# Design review: a nanobody against a yersiniabactin biosynthetic protein

Target, a yersiniabactin siderophore biosynthetic protein from Enterobacteriaceae (possibly one domain of it): MGNLHVEGRIKEQINRAGEKIAAAEVESALLRLAEVQDCAVVAAPDTLLGERICAFIIAQQVPTDYQQLRQQLTRMGLSAWKIPDQIEFLDHWPLTAVGKIDKKRLTALAVDRYRHSAQ

Starting nanobody: QVQLVESGGGPVEAGGSLRLSCAASGRITSNTYMAWFRQAPGKEREFLSVLNGNGNLLSIADSVKGRFTMSRDPAKITVYLQMNGLKPEDTAVYYCAAIDRAAYASGGGSLDDYDWGQGTQVTVSS

Structure prediction before any mutation:
Amino acid sequence: MGNLHVEGRIKEQINRAGEKIAAAEVESALLRLAEVQDCAVVAAPDTLLGERICAFIIAQQVPTDYQQLRQQLTRMGLSAWKIPDQIEFLDHWPLTAVGKIDKKRLTALAVDRYRHSAQ
Amino acid sequence: QVQLVESGGGPVEAGGSLRLSCAASGRITSNTYMAWFRQAPGKEREFLSVLNGNGNLLSIADSVKGRFTMSRDPAKITVYLQMNGLKPEDTAVYYCAAIDRAAYASGGGSLDDYDWGQGTQVTVSS
């Protein structure tokens, strides 16, 4: 399996209210949904939870009600504390120079969008 | 590992079109993402486009957006790069690449995370 490249890597675990959640587990669940073409899960700081689970999704059509996605994840057996706290849709990924998902930029975007939505 | 063989390159006049093909073989799953890159003489290898394991386009570089289209037959392991409105600056060796979804989604890393084809030359004349 691949080596974890510590420098430049986004944290692969999300520490949400004392629960350690693997970003890859949440991503794998999302990828099984027919409407999800790709996804990336990052941790963002959260005053209540310590960290929140932020899912970025590329889909052909953005749903008007994100609750359907949460219900589908629950029905698949994903534990309640692993359901994303923040769901965002993008048309394309921010990419690194080598064409891989830039999760550092996704984390910054998660923080920015959450601040604006909290108003 | 995935083996990749590009074809369809060659000389073309400016304004013309070419369709590149990439025949893929080896271990290919729904977690195998496929990409096109190019490398002009004296320049670094440039990302162009990427499809997910189901053949859905996830990204295309701004430099070719509107002119290039990447696609795949879901029943086949062949990917395509349709290039329209070709310009002399599109002259390069075009590479097909494959990457595992886990490596694609991880931060950091290098071009060595991809499996590469040998490339096909596209030469656009004025």

The starting nanobody covered a site spanning the target's helical Glu27 and Leu31, the strand around Asp38, and a loop running through Trp93, Leu95 and Lys100. CDR3 supplied much of the contact, helped by CDR1, CDR2 and the framework. Numbering is sequential along each chain and follows no antibody scheme. All structures and effects on binding were computed, not measured.

## Trial 1: Y33K

The predicted call on Y33K, in CDR1, was weaker binding. The binder's Tyr33 had both hydrogen-bonded to and rested against the target's Asp38. Lysine formed a salt bridge instead, and CDR2 picked up contacts, but these apparently could not make up for the lost ring packing and hydrogen bond. The starting design remained the current lead.

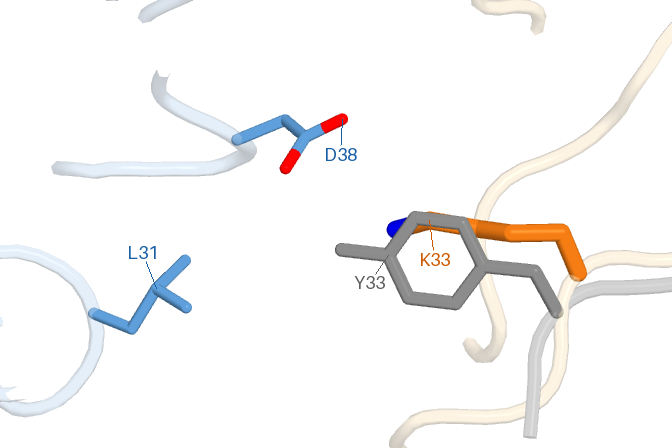
Y33K beside target Leu31 and Asp38, with the old side chain gray, the new one orange and target residues blue. These views use one predicted model apiece and draw its polar contacts as dashes; the text counts only contacts that most of the models share.

## Trial 2: Y104K/S106K

In this model, Y104K/S106K appeared to leave the binder far worse at binding. In CDR3, Tyr104 had lain against the target's Trp93, Lys100 and Ile101, while Ser106 hydrogen-bonded to target Arg9 and Lys100. The variant could not be placed reliably. Losing the ring and adding positive charge near basic residues were both plausible causes, which this trial could not separate.

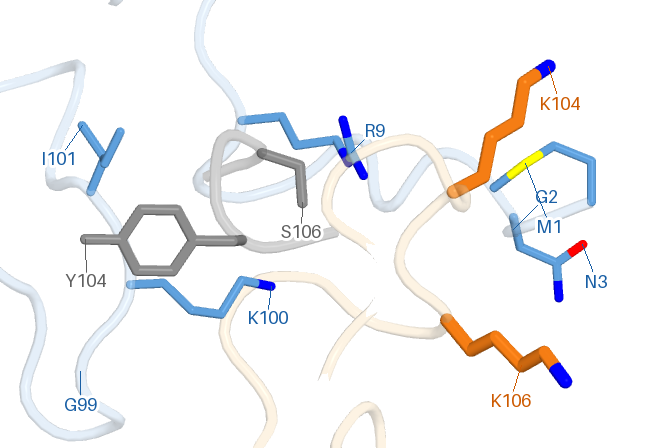
Y104K/S106K laid onto the earlier pose, near target Arg9, Lys100 and Ile101.

## Trial 3: Y33R/Y104G

For the binder carrying Y33R/Y104G, modelled association was strongly disfavored relative to the current lead. The replacements removed the CDR1 ring beside target Asp38 and the CDR3 ring beside target Trp93, and no dependable bound arrangement emerged. Glycine may also have loosened CDR3, although neither replacement could be blamed individually.

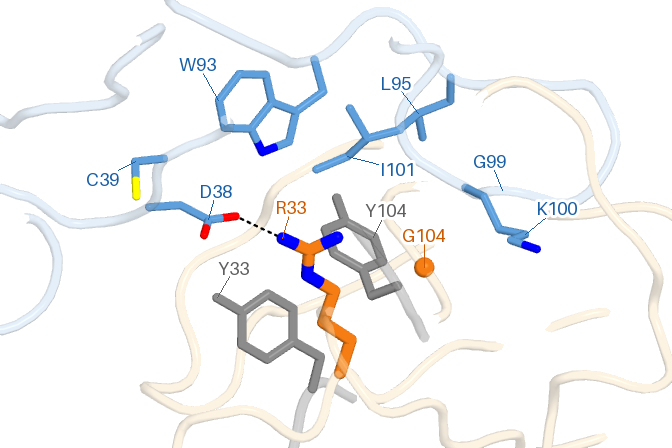
Y33R/Y104G with target Asp38, Trp93, Leu95 and Lys100.

## Trial 4: Y104E

With Y104E alone, the binder was predicted to bind far worse. Its position on the target was again uncertain. Glutamate might have seemed a partner for the target's Lys100, but Tyr104 had occupied a largely nonpolar patch that included Trp93 and Ile101. The likely inference was that a charged side chain could not stand in for the ring there.

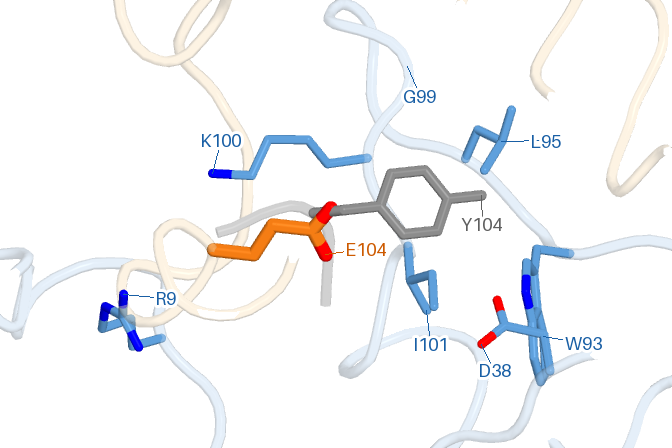
Y104E superimposed on the earlier pose, near target Trp93, Lys100 and Ile101.

## Trial 5: S106Y

Variant S106Y gave roughly unchanged predicted affinity. This CDR3 position gave up its hydrogen bonds to target Arg9 and Lys100, and the new ring settled against target Gly8 and Glu12. New packing may have offset the lost polar contacts. The replacement was not kept.

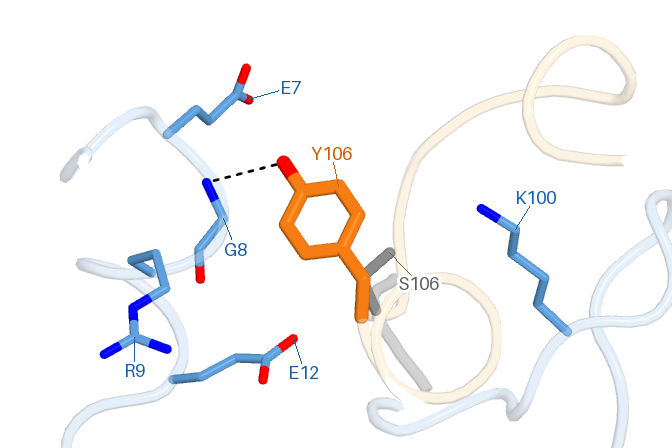
S106Y among target Gly8, Arg9, Glu12 and Lys100.

## Trial 6: R101K

The computed call on R101K, in CDR3, was no real difference. Arg101 had formed salt bridges with both Glu27 and Asp38 of the target. Lysine lost the former but preserved the latter, along with packing against Leu31 and a hydrogen bond to the Cys39 backbone. The Glu27 bridge therefore seemed dispensable, though the current lead kept arginine.

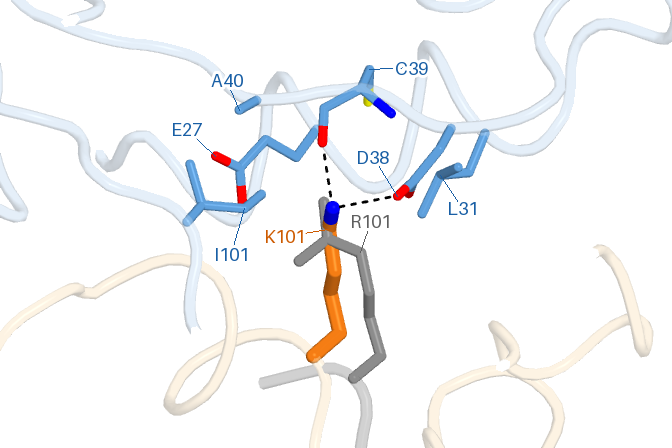
R101K facing target Glu27, Leu31, Asp38 and Cys39.

## Trial 7: A103P

In the model, A103P left the binder much poorer at binding. Ala103, in CDR3, had hydrogen-bonded through its backbone to target Lys100, and the proline variant found no trustworthy placement. Proline lacks an amide hydrogen and restricts backbone angles, so it may have distorted the loop immediately before the binder's Tyr104.

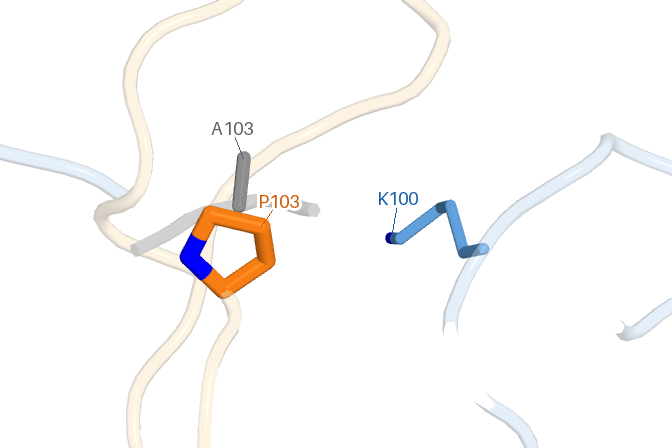
A103P overlaid on the earlier pose, beside target Lys100.

## Trial 8: A105R/D113Y

With A105R/D113Y, both in CDR3, predicted association was heavily disfavored against the current lead. Ala105 had only grazed the target, whereas arginine formed salt bridges with Glu27 and Asp38 and bonded to the Cys39 backbone. Those target groups already served the binder's Arg101, so the two arginines may have competed. Meanwhile, Tyr113 traded a salt bridge with target Lys100 for packing and a hydrogen bond to the Gly99 backbone. Either replacement could have caused the loss.

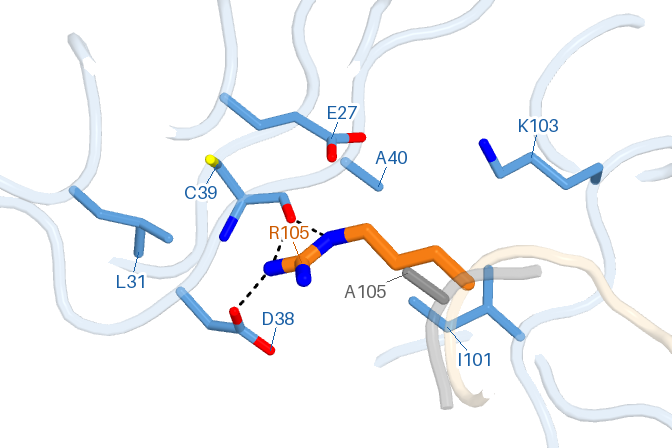
A105R near target Glu27, Asp38, Cys39 and Ile101.

## Trial 9: S106V

As for S106V, the binder was expected to bind about as well as before, and serine stayed. Valine could not make serine's side-chain hydrogen bonds and merely brushed target Lys100. Together with S106Y, this suggested that those bonds contributed little net benefit.

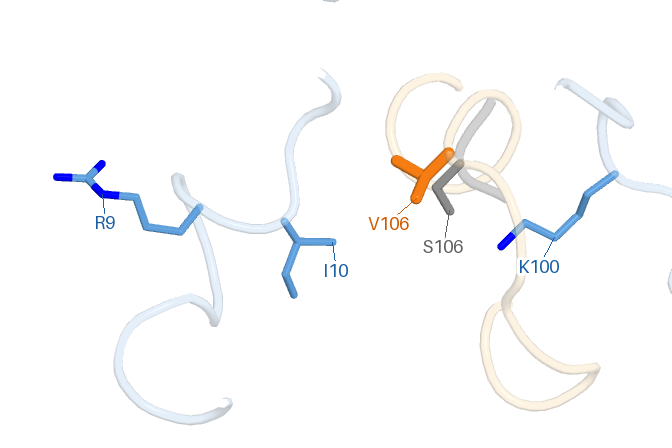
S106V beside target Arg9, Ile10 and Lys100.

## Trial 10: G108K

Variant G108K came out near parity in predicted affinity and was set aside. The hydrogen bond from this CDR3 backbone to target Lys100 survived. The added positive charge lay close to target Lys11 without evident cost, perhaps because solvent screened the two flexible side chains.

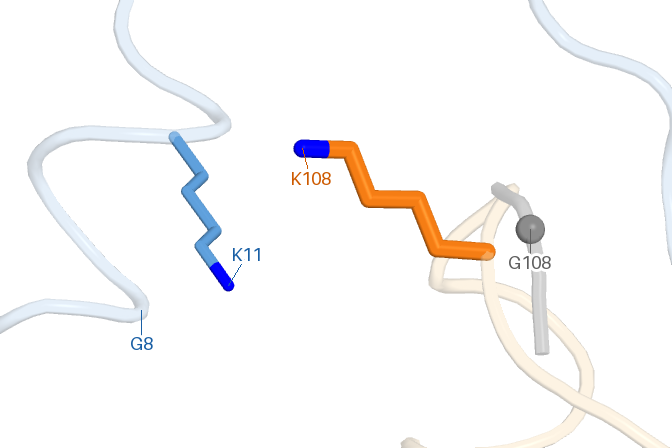
G108K near target Gly8 and Lys11.

## Trial 11: D113E

For D113E, the predicted call was essentially no change. Both acids formed a salt bridge with target Lys100, so this pairing apparently tolerated an extra methylene. The starting design was still the current lead.

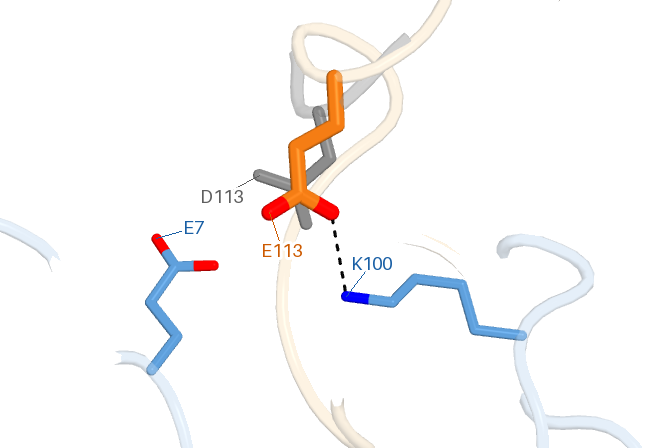
D113E with target Glu7 and Lys100.

## Trial 12: G107M/L111G

In this model, the CDR3 pair G107M/L111G appeared to make the binder better at binding, and it became the current lead. Gly107 had made no lasting contact. Methionine lay against the target's Glu12 and helical Lys103 and Lys104, whose aliphatic stretches can suit a flexible nonpolar side chain, and its backbone hydrogen-bonded to Glu12.

Gly111 largely surrendered leucine's contact with target Val98. In CDR2, Leu58 and Ser59 gained hydrogen bonds to the target's Trp93 backbone, suggesting that the nanobody had resettled. The gain could not be assigned to either replacement alone.

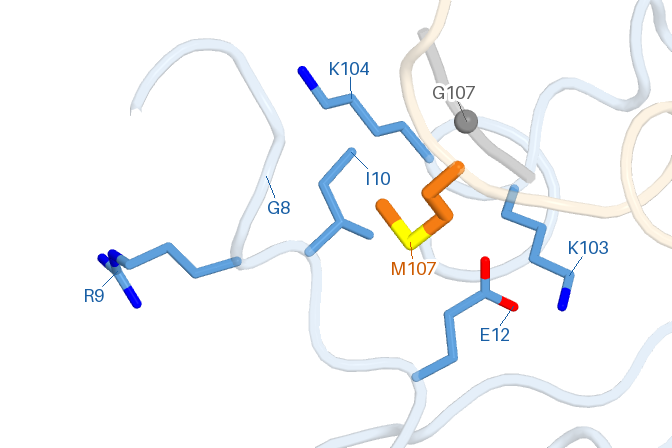
G107M near target Glu12, Lys103 and Lys104.

## Trial 13: Y114F

For the binder carrying Y114F, computed association was favored over the current lead, and the replacement was carried forward. Tyr114, in CDR3, had hydrogen-bonded to the target's Gly99 backbone; phenylalanine instead packed against Gly99 and Lys100. Removing the hydroxyl may have let the ring sit more comfortably on this loop, even though the binder's Tyr104 lost a contact with target Leu95.

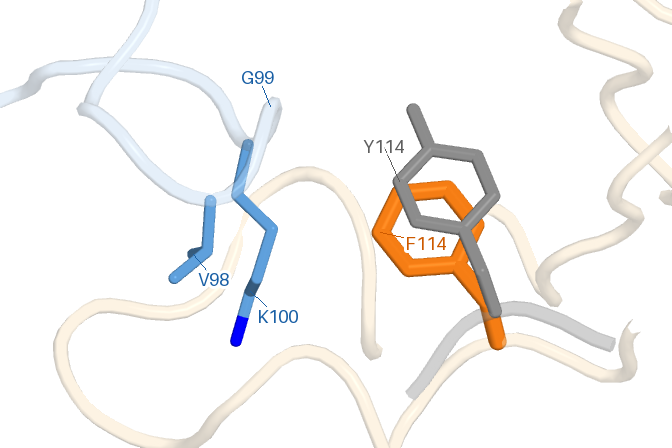
Y114F beside target Val98, Gly99 and Lys100.

## Trial 14: Y104F

With Y104F added, the binder was predicted to bind better and became the current lead. Phenylalanine retained the packing against target Trp93, Lys100 and Ile101 and the backbone hydrogen bond with Ile101. It also reached Leu95, while the binder's Phe114 slipped off target Lys100. Given the losses in the lysine, glycine and glutamate variants, this patch seemed to favor an aromatic ring, preferably without a polar tip.

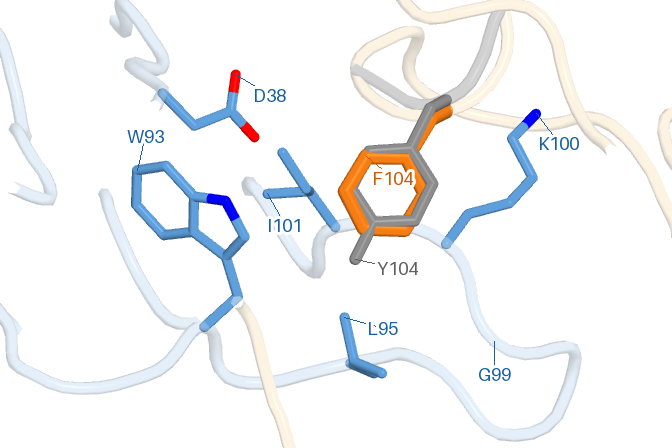
Y104F among target Trp93, Leu95, Lys100 and Ile101.

## Trial 15: S59Y/A105Y

Variant S59Y/A105Y brought a large loss of predicted affinity. In CDR2, Tyr59 still touched target Leu95 but lacked serine's hydrogen bond to the Trp93 backbone. Tyr105 lost alanine's backbone bond to target Lys103 while adding packing and hydrogen bonds to Asp38, Cys39 and Trp93. Elsewhere, the binder's Tyr33, Phe37 and Leu58 each lost packing, hinting that the bulkier pair had disturbed the wider fit.

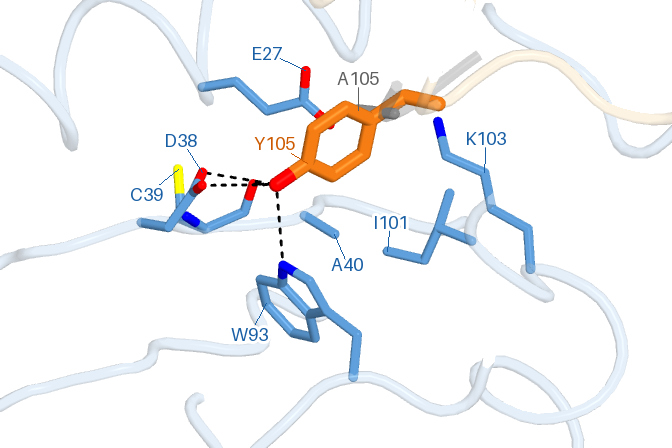
A105Y in the double variant, near target Asp38, Cys39, Trp93 and Lys103.

## Trial 16: A105Y

The modelled call on A105Y alone was worse binding, so the current lead stood. Tyrosine preserved the backbone bond to target Lys103, again hydrogen-bonded to Asp38, Cys39 and Trp93, and packed against Ala40 and Ile101. The binder's Met107 lost packing against target Glu12, but the contacts did not clearly explain the decline. The steeper loss in trial 15 suggested that S59Y had added a cost there.

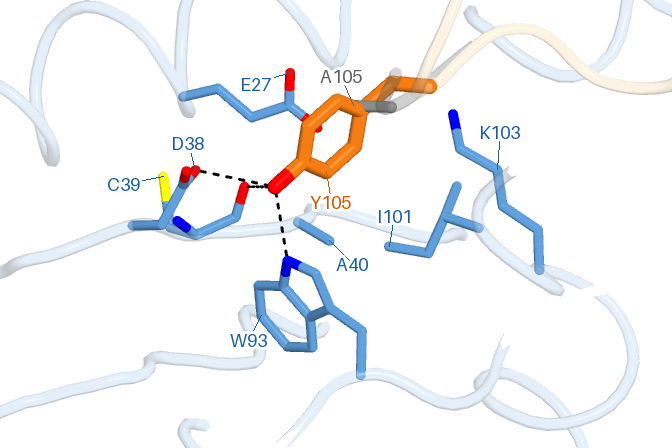
A105Y alone, near target Asp38, Ala40, Trp93 and Ile101.

## The resulting design and the target's preferences

The best design carried Y104F/G107M/L111G/Y114F. It was predicted to bind far better than the start, with a confidently modelled interface.

Final sequence: QVQLVESGGGPVEAGGSLRLSCAASGRITSNTYMAWFRQAPGKEREFLSVLNGNGNLLSIADSVKGRFTMSRDPAKITVYLQMNGLKPEDTAVYYCAAIDRAAFASMGGSGDDFDWGQGTQVTVSS

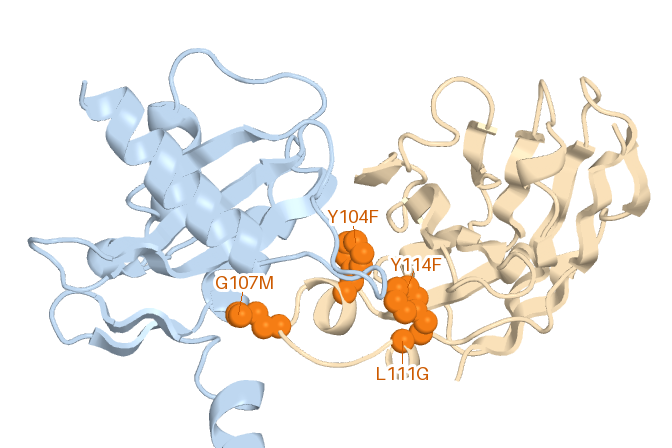
The whole final complex, with the target pale blue, the binder pale orange and side chains that differ from the start as orange spheres.

The predictions favored nonpolar rings against the target's loop from Trp93 to Ile101, with phenylalanine preferred to tyrosine at binder positions 104 and 114. They also favored methionine at 107 together with glycine at 111, a pairing accompanied by hydrogen bonds from CDR2 to the target's Trp93 backbone.

Around that packing, the favored designs kept Tyr33 against target Asp38, a positive side chain at 101 facing the same acid, and an acidic one at 113 facing target Lys100. Lysine served about as well as arginine at 101, and glutamate as well as aspartate at 113. Position 106 accepted tyrosine or valine, and 108 accepted lysine, without benefit.

The predictions argued against charge at 104, lysine at 33, proline at 103 and, less directly, tyrosine at 59. They also supported keeping alanine at 105: every variant with a larger residue there made new contacts, yet was predicted to bind worse.